# A nanobody against the small subunit of molybdopterin converting factor

We start with a 113-residue nanobody that sits on a largely helical face of its target, the small subunit of molybdopterin converting factor from Actinomycetes. Every structure and outcome here is computed, and none comes from a binding measurement.

The target: MAEPGPVSGPRVVVVTLRYYAAARAAAGVDSEKVELPAPATVADALAVGVHRHGDVLERVLRRCSYLLGEVAVHTAATAVTDGDAIDVLPPFAGG

The starting design: DVQLVESGGGLVQPGGSLRLSCAASESISGIYYLAWYRQGPGEQRELVAVIFRLGLTLYADSVKGRFTISRDNAKNMVYLLMSNLRPEDTAVYYCNRGRREPWGQGTQVTVSS

Here is the predicted structure of the unmutated complex.
Amino acid sequence: MAEPGPVSGPRVVVVTLRYYAAARAAAGVDSEKVELPAPATVADALAVGVHRHGDVLERVLRRCSYLLGEVAVHTAATAVTDGDAIDVLPPFAGG
Amino acid sequence: DVQLVESGGGLVQPGGSLRLSCAASESISGIYYLAWYRQGPGEQRELVAVIFRLGLTLYADSVKGRFTISRDNAKNMVYLLMSNLRPEDTAVYYCNRGRREPWGQGTQVTVSS
């Protein structure tokens, strides 16, 4: 017989945001760890980044693409798991 | 502590449109992340759309091109405009600031012929 226990609190996943180029300049760091209540998505992680670094990061994110691991993120609703890394990739500027 | 109250759900035919509203108890102008989630029968709550403070939006692939999230900071409102609705969009829809307890009661959307 299973009993619901006192350990029903939210689980936490830790992901790493890695910022490149303009995103690194906007964030002021190369990378940072983000704790998120499970289940979590790429969008949830980006929200923590914007909360920490403000509107300057949000402006850069308008033009960014993302990798989860080494796989392109096609939707912000993509699930993340503990230990995942998200690369934040602004487009390269020519001029 | 900001409370968010969902409304605007209802019964609609496939292909129809519906606009959901999320009313905040306090100013949302300083809130960096607001989102709509949905939960269908027997399913987990899934992210539908996100809007950030300056208006950047992100969408689940299943709704991209059909749904539009917006925010009106002056009215402390978040909206979800749903068009070209399909039966698979049937769910309780929730507004939240990043999967934070407590969740509101939600608003039921039923798409049925």
């Amino acid at each position: 017989m299973a009993e619901p226990g006192p350990v029903s609190g939210p689980r936490v996943v830790v992901v790493t945001l890695r910022y490149y180029a303009a995103a690194r300049a906007a964030a002021g760091v190369d990378s940072e760890k983000v704790e998120l209540p499970a289940p979590a998505t790429v969008a949830d992680a980006l929200a923590v980044g914007v909360h920490r670094h403000g509107d300057v990061l949000e402006r850069v994110l308008r033009r960014c693409s993302y990798l989860l691991g080494e796989v392109a993120v096609h939707t912000a609703a993509t699930a993340v798991t503990d230990g995942d890394a998200i690369d934040v990739l602004p487009p390269f500027a020519g001029g | 502590d900001v409370q968010l109250v969902e409304s605007g759900g209802g019964l609609v035919q496939p292909g129809g449109s519906l606009r959901l509203s999320c009313a905040a108890s306090e100013s949302i102008s300083g809130i960096y992340y607001l989102a709509w989630y949905r939960q269908g029968p027997g399913e987990q709550r899934e992210l539908v759309a996100v809007i950030f403070r300056l208006g950047l939006t992100l969408y689940a692939d299943s709704v991209k091109g059909r749904f539009t999230i917006s925010r009106d900071n002056a009215k402390n409102m978040v909206y979800l405009l749903m068009s070209n609705l399909r039966p698979e969009d049937t769910a309780v829809y929730y507004c939240n600031r990043g999967r934070r307890e407590p969740w509101g009661q939600g608003t039921q959307v039923t798409v049925s012929s």

Numbering runs sequentially along each chain and follows no antibody scheme. The binder's CDR2 supplies much of the interface. Its F52 rests against target L46, A47, V50 and E58, while its backbone from R53 to L56 hydrogen-bonds to target E58. In CDR1, Y32 and Y33 lie along the helical surface. Binder L47, L58, Y59 and D61 meet the target loop from T75 to A77, and R99 in CDR3 reaches target D44.

## CDR3 and the tip of CDR2

The first trial is R99N, and it ranks far better than the start. The arginine forms a salt bridge with target D44 and a hydrogen bond to the backbone of P39. Asparagine keeps the P39 bond, reaches the backbone of target P37 too, and settles against D44 with a hydrogen bond. A compact amide seems to suit this spot better than a long, flexible cation. We carry R99N forward in the current lead.

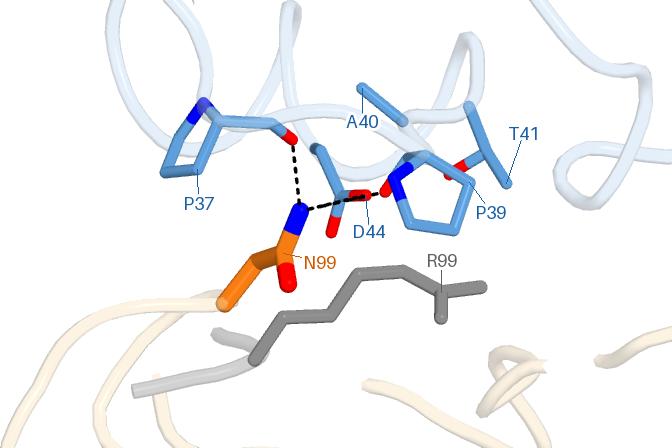
R99N, with the old side chain in gray, the new in orange, and target P37, P39 and D44 in blue. Only one of the repeated predictions is pictured each time, with dashes for its possible hydrogen bonds; only those that persist from model to model count as bonds in the text.

Next comes L54D in CDR2, which is predicted to be severely damaging. Leucine lies across target D55, E58 and R59, and with aspartate the model cannot place the binder reliably. Negative charge near two acidic residues may contribute, as may the loss of nonpolar surface.

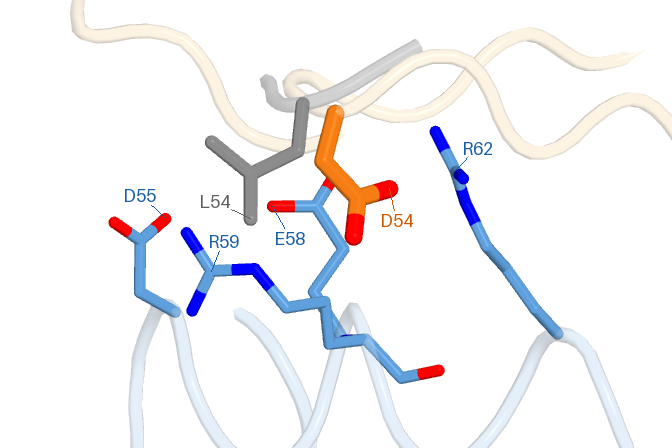
L54D beside target D55, E58, R59 and R62.

Next door, R53K ranks worse than the current lead. Lysine preserves both the salt bridge to target D55 and the backbone hydrogen bond to E58, and it also rests against D55. These contacts do not explain the decline.

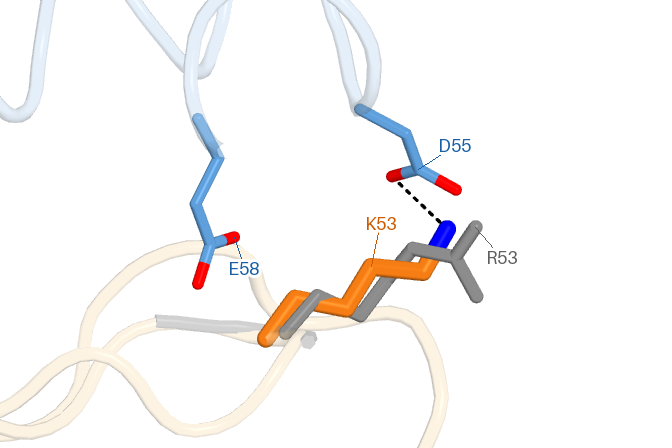
R53K with target D55 and E58.

## The helical face and its edges

With V50M in the binder's CDR2, the modelled interaction gets stronger. Valine only grazes target A43, whereas methionine lies against both A43 and A47. Alanines leave room on a helix surface, and a longer nonpolar side chain plausibly fills it. Although binder F52 loses its contact with target L46, M50 joins the current lead.

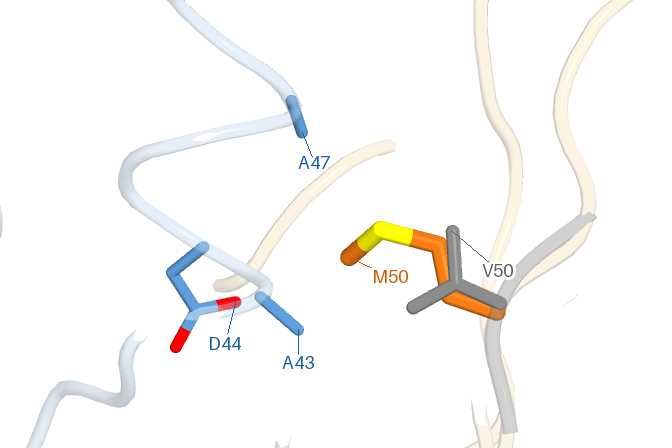
Binder mutation V50M near target A43, D44 and A47.

G30S, in CDR1, leaves the ranking essentially unchanged. Neither glycine nor serine makes a lasting contact with the target, so the added hydroxyl has no evident partner there. We keep glycine.

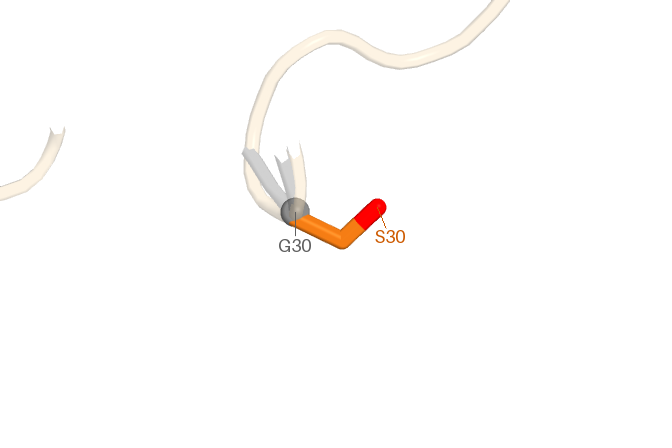
G30S, with no target residue near enough to show.

F52W makes the design far less likely to bind, by the model. In the current lead, phenylalanine touches target A47, V50 and E58. Tryptophan keeps these and adds target L46 and L61, so contacts alone do not account for the result. Perhaps the larger ring strains the fit of the surrounding loop. Touching more of the target need not mean fitting it better.

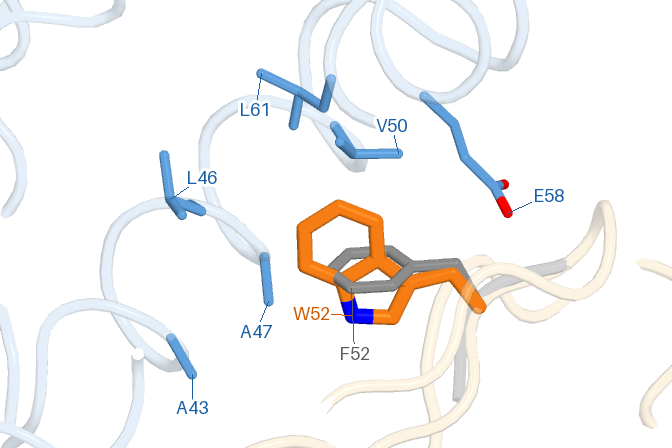
F52W among target L46, A47, V50, E58 and L61.

Y59F is predicted to be tolerated, with no real gain. This binder residue hydrogen-bonds to target T75 through its backbone, and phenylalanine does the same, which is presumably why the hydroxyl is dispensable. Tyrosine stays.

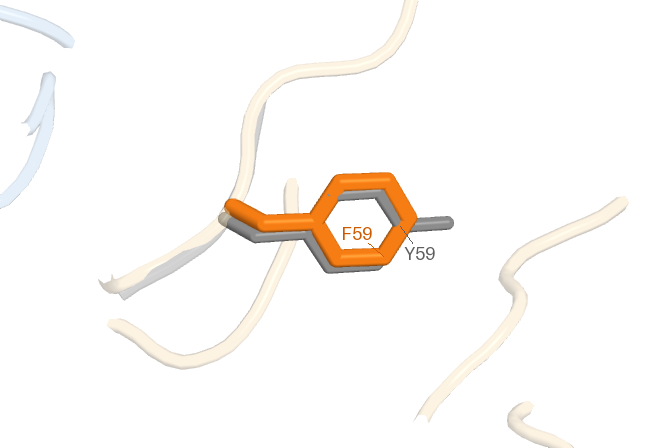
Y59F, with no target residue within drawing distance.

For L56K, the modelled interaction gets much weaker. Leucine nestles against target E58, L61 and R62 while its backbone bonds to E58. The lysine variant has no dependable placement. A likely reading is that this site favors a nonpolar side chain against target L61, and that positive charge sits poorly beside R62.

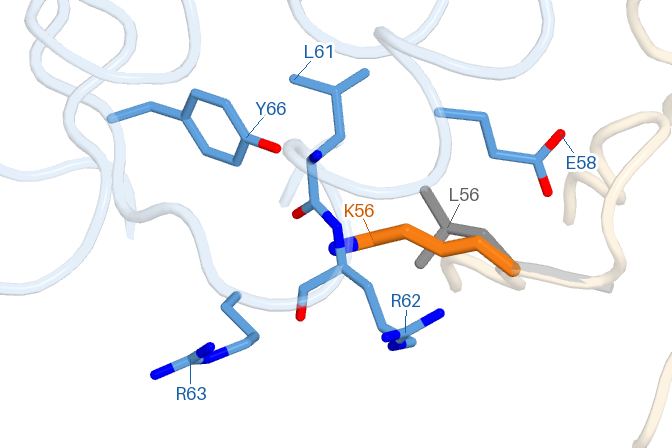
L56K laid onto the earlier design's pose, near target E58, L61 and R62.

Back at binder position 50, M50L ranks about level with the current lead. Leucine retains the contact with target A43 but lacks methionine's contact with A47. Since valine hardly reaches A43, this suggests that covering A43 is the more useful job. Methionine remains.

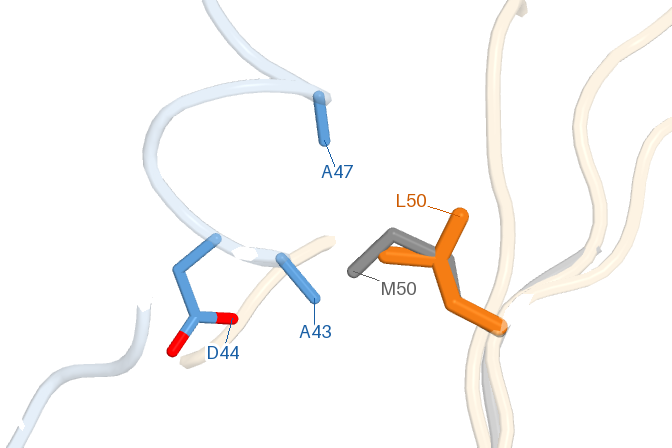
M50L facing target A43, D44 and A47.

## The CDR2 tip and the neighboring loops

L54N ranks far worse. Leucine's fit against target D55, E58 and R59 gives way to a complex that the model cannot settle on. Asparagine is neutral, so charge repulsion cannot be the whole story at this position. What it shares with aspartate is a polar end where leucine offers hydrocarbon.

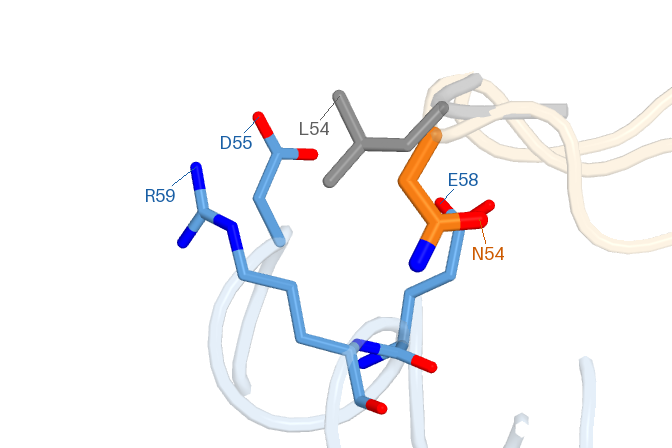
L54N superimposed on the earlier design's pose, with target D55, E58 and R59.

In CDR1, Y33S is predicted to be advantageous. Tyrosine in the current lead leans on target A47, which serine only brushes. Elsewhere, binder F52 regains target L46, while binder D61 loses its backbone hydrogen bond to target T75. Removing the bulky ring may let the nearby side chains seat better, though the contacts do not establish that. S33 becomes part of the current lead, alongside M50 and N99.

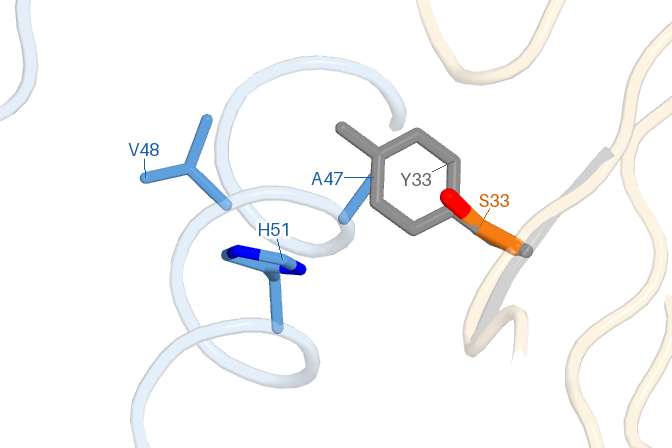
Y33S next to target A47, V48 and H51.

With L54I, the design is much less likely to bind, by the model. Leucine touches target D55, E58 and R59, and its backbone bonds to E58 and R62. Isoleucine merely rests against E58, and the binder shifts on the target. These side chains are nonpolar isomers, so shape appears to matter too: branching next to the backbone may disturb this turn.

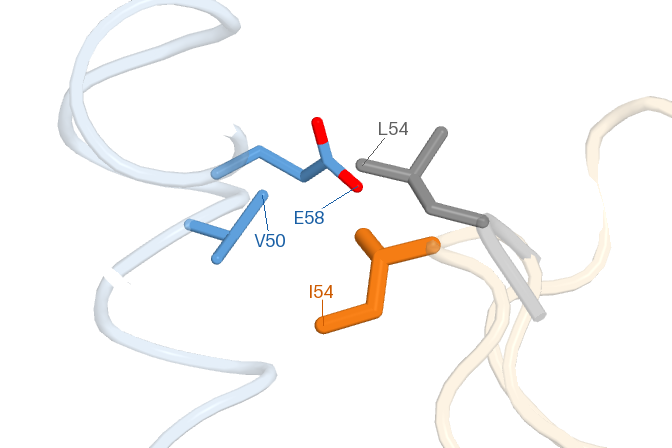
L54I with target V50 and E58, the old binder laid onto the new pose.

L54Y is predicted to be highly damaging. In place of leucine's contacts along target D55, E58 and R59, we get no trustworthy arrangement of the two proteins. The long, rigid aromatic side chain may be unable to lie where leucine does.

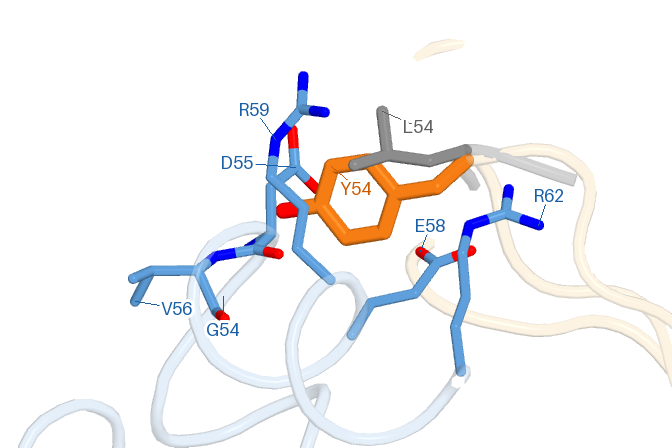
L54Y overlaid on the earlier design's pose, beside target D55, E58, R59 and R62.

R53K comes up again, and this time it ranks about the same as the current lead. As before, lysine keeps the salt bridge to target D55 and the backbone bond to E58, and adds close contact with D55. Here binder D61 also recovers its backbone bond to target T75, which might offset a cost. The design now carries M50 and S33, so a mutation's effect seems to depend on its background. We retain arginine.

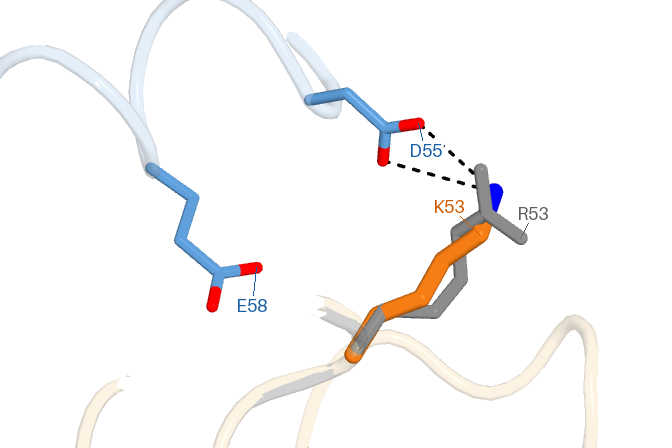
R53K alongside target D55 and E58.

In CDR3, G98L leaves the modelled interaction about as strong as before. Glycine scarcely reaches target D44, while leucine meets target A47, V48 and H51. However, binder N99 loses its hydrogen bond to target D44, so the nonpolar gain and polar loss may cancel. The mutation is not carried forward.

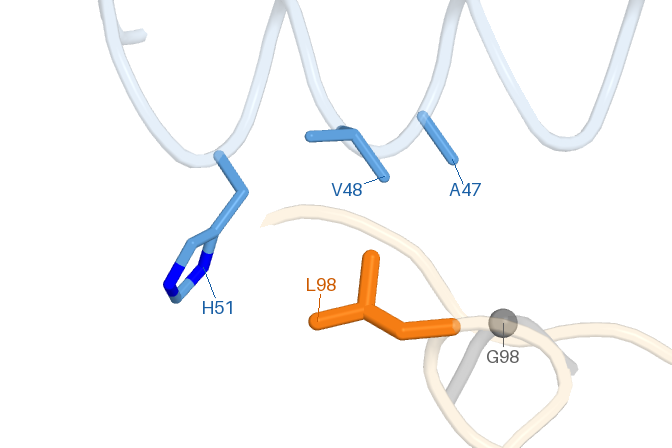
G98L with target A47, V48 and H51.

L54S ranks far below the current lead. Leucine spans target D55, E58 and R59, but with serine the binder's position becomes uncertain. A small polar side chain probably cannot cover the hydrocarbon portions of those charged residues.

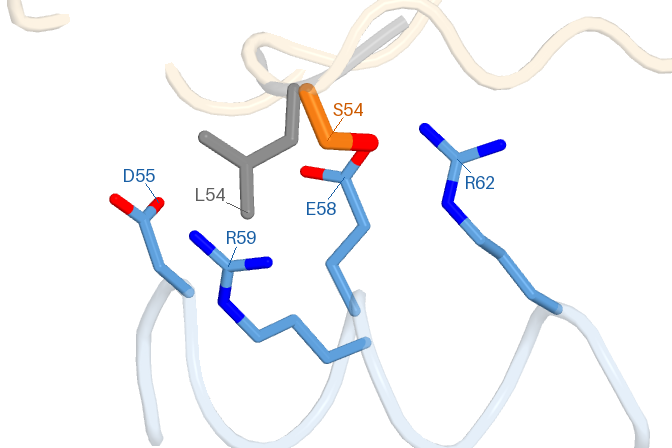
L54S placed on the earlier design's pose, near target D55, E58, R59 and R62.

## The interface as a whole

The best design combines R99N, V50M and Y33S. It ranks far better than the start, and its interface is predicted with confidence.

Its sequence: DVQLVESGGGLVQPGGSLRLSCAASESISGIYSLAWYRQGPGEQRELVAMIFRLGLTLYADSVKGRFTISRDNAKNMVYLLMSNLRPEDTAVYYCNRGNREPWGQGTQVTVSS

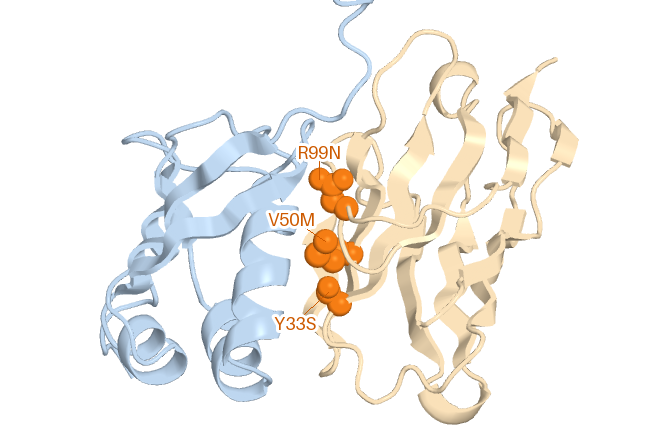
The final complex, with the target in pale blue, the binder in pale orange, and the side chains from Y33S, V50M and R99N as orange spheres.

So what does this target want from a binder? The predictions favor a CDR2 turn whose backbone hydrogen-bonds to target E58, supported by nonpolar side chains of particular shapes: phenylalanine at 52 and leucine at 54 and 56. At binder position 53, a positive charge pairs with target D55, and arginine is the safer choice across the backgrounds tried.

Around that center, they favor methionine or leucine at binder position 50 to cover target A43, a small serine over tyrosine at 33, and asparagine at 99 to bond with target D44 and the nearby backbone. Binder Y32, L47 and L58 extend the interface, as do framework Y37, Q44 and D61, but no trial tests them. Binder positions 30, 59 and 98 accept the substitutions tried without benefit.

What the predictions disfavor is tryptophan at binder position 52, lysine at 56, and every tested replacement for L54, whether charged, polar, aromatic or just differently branched.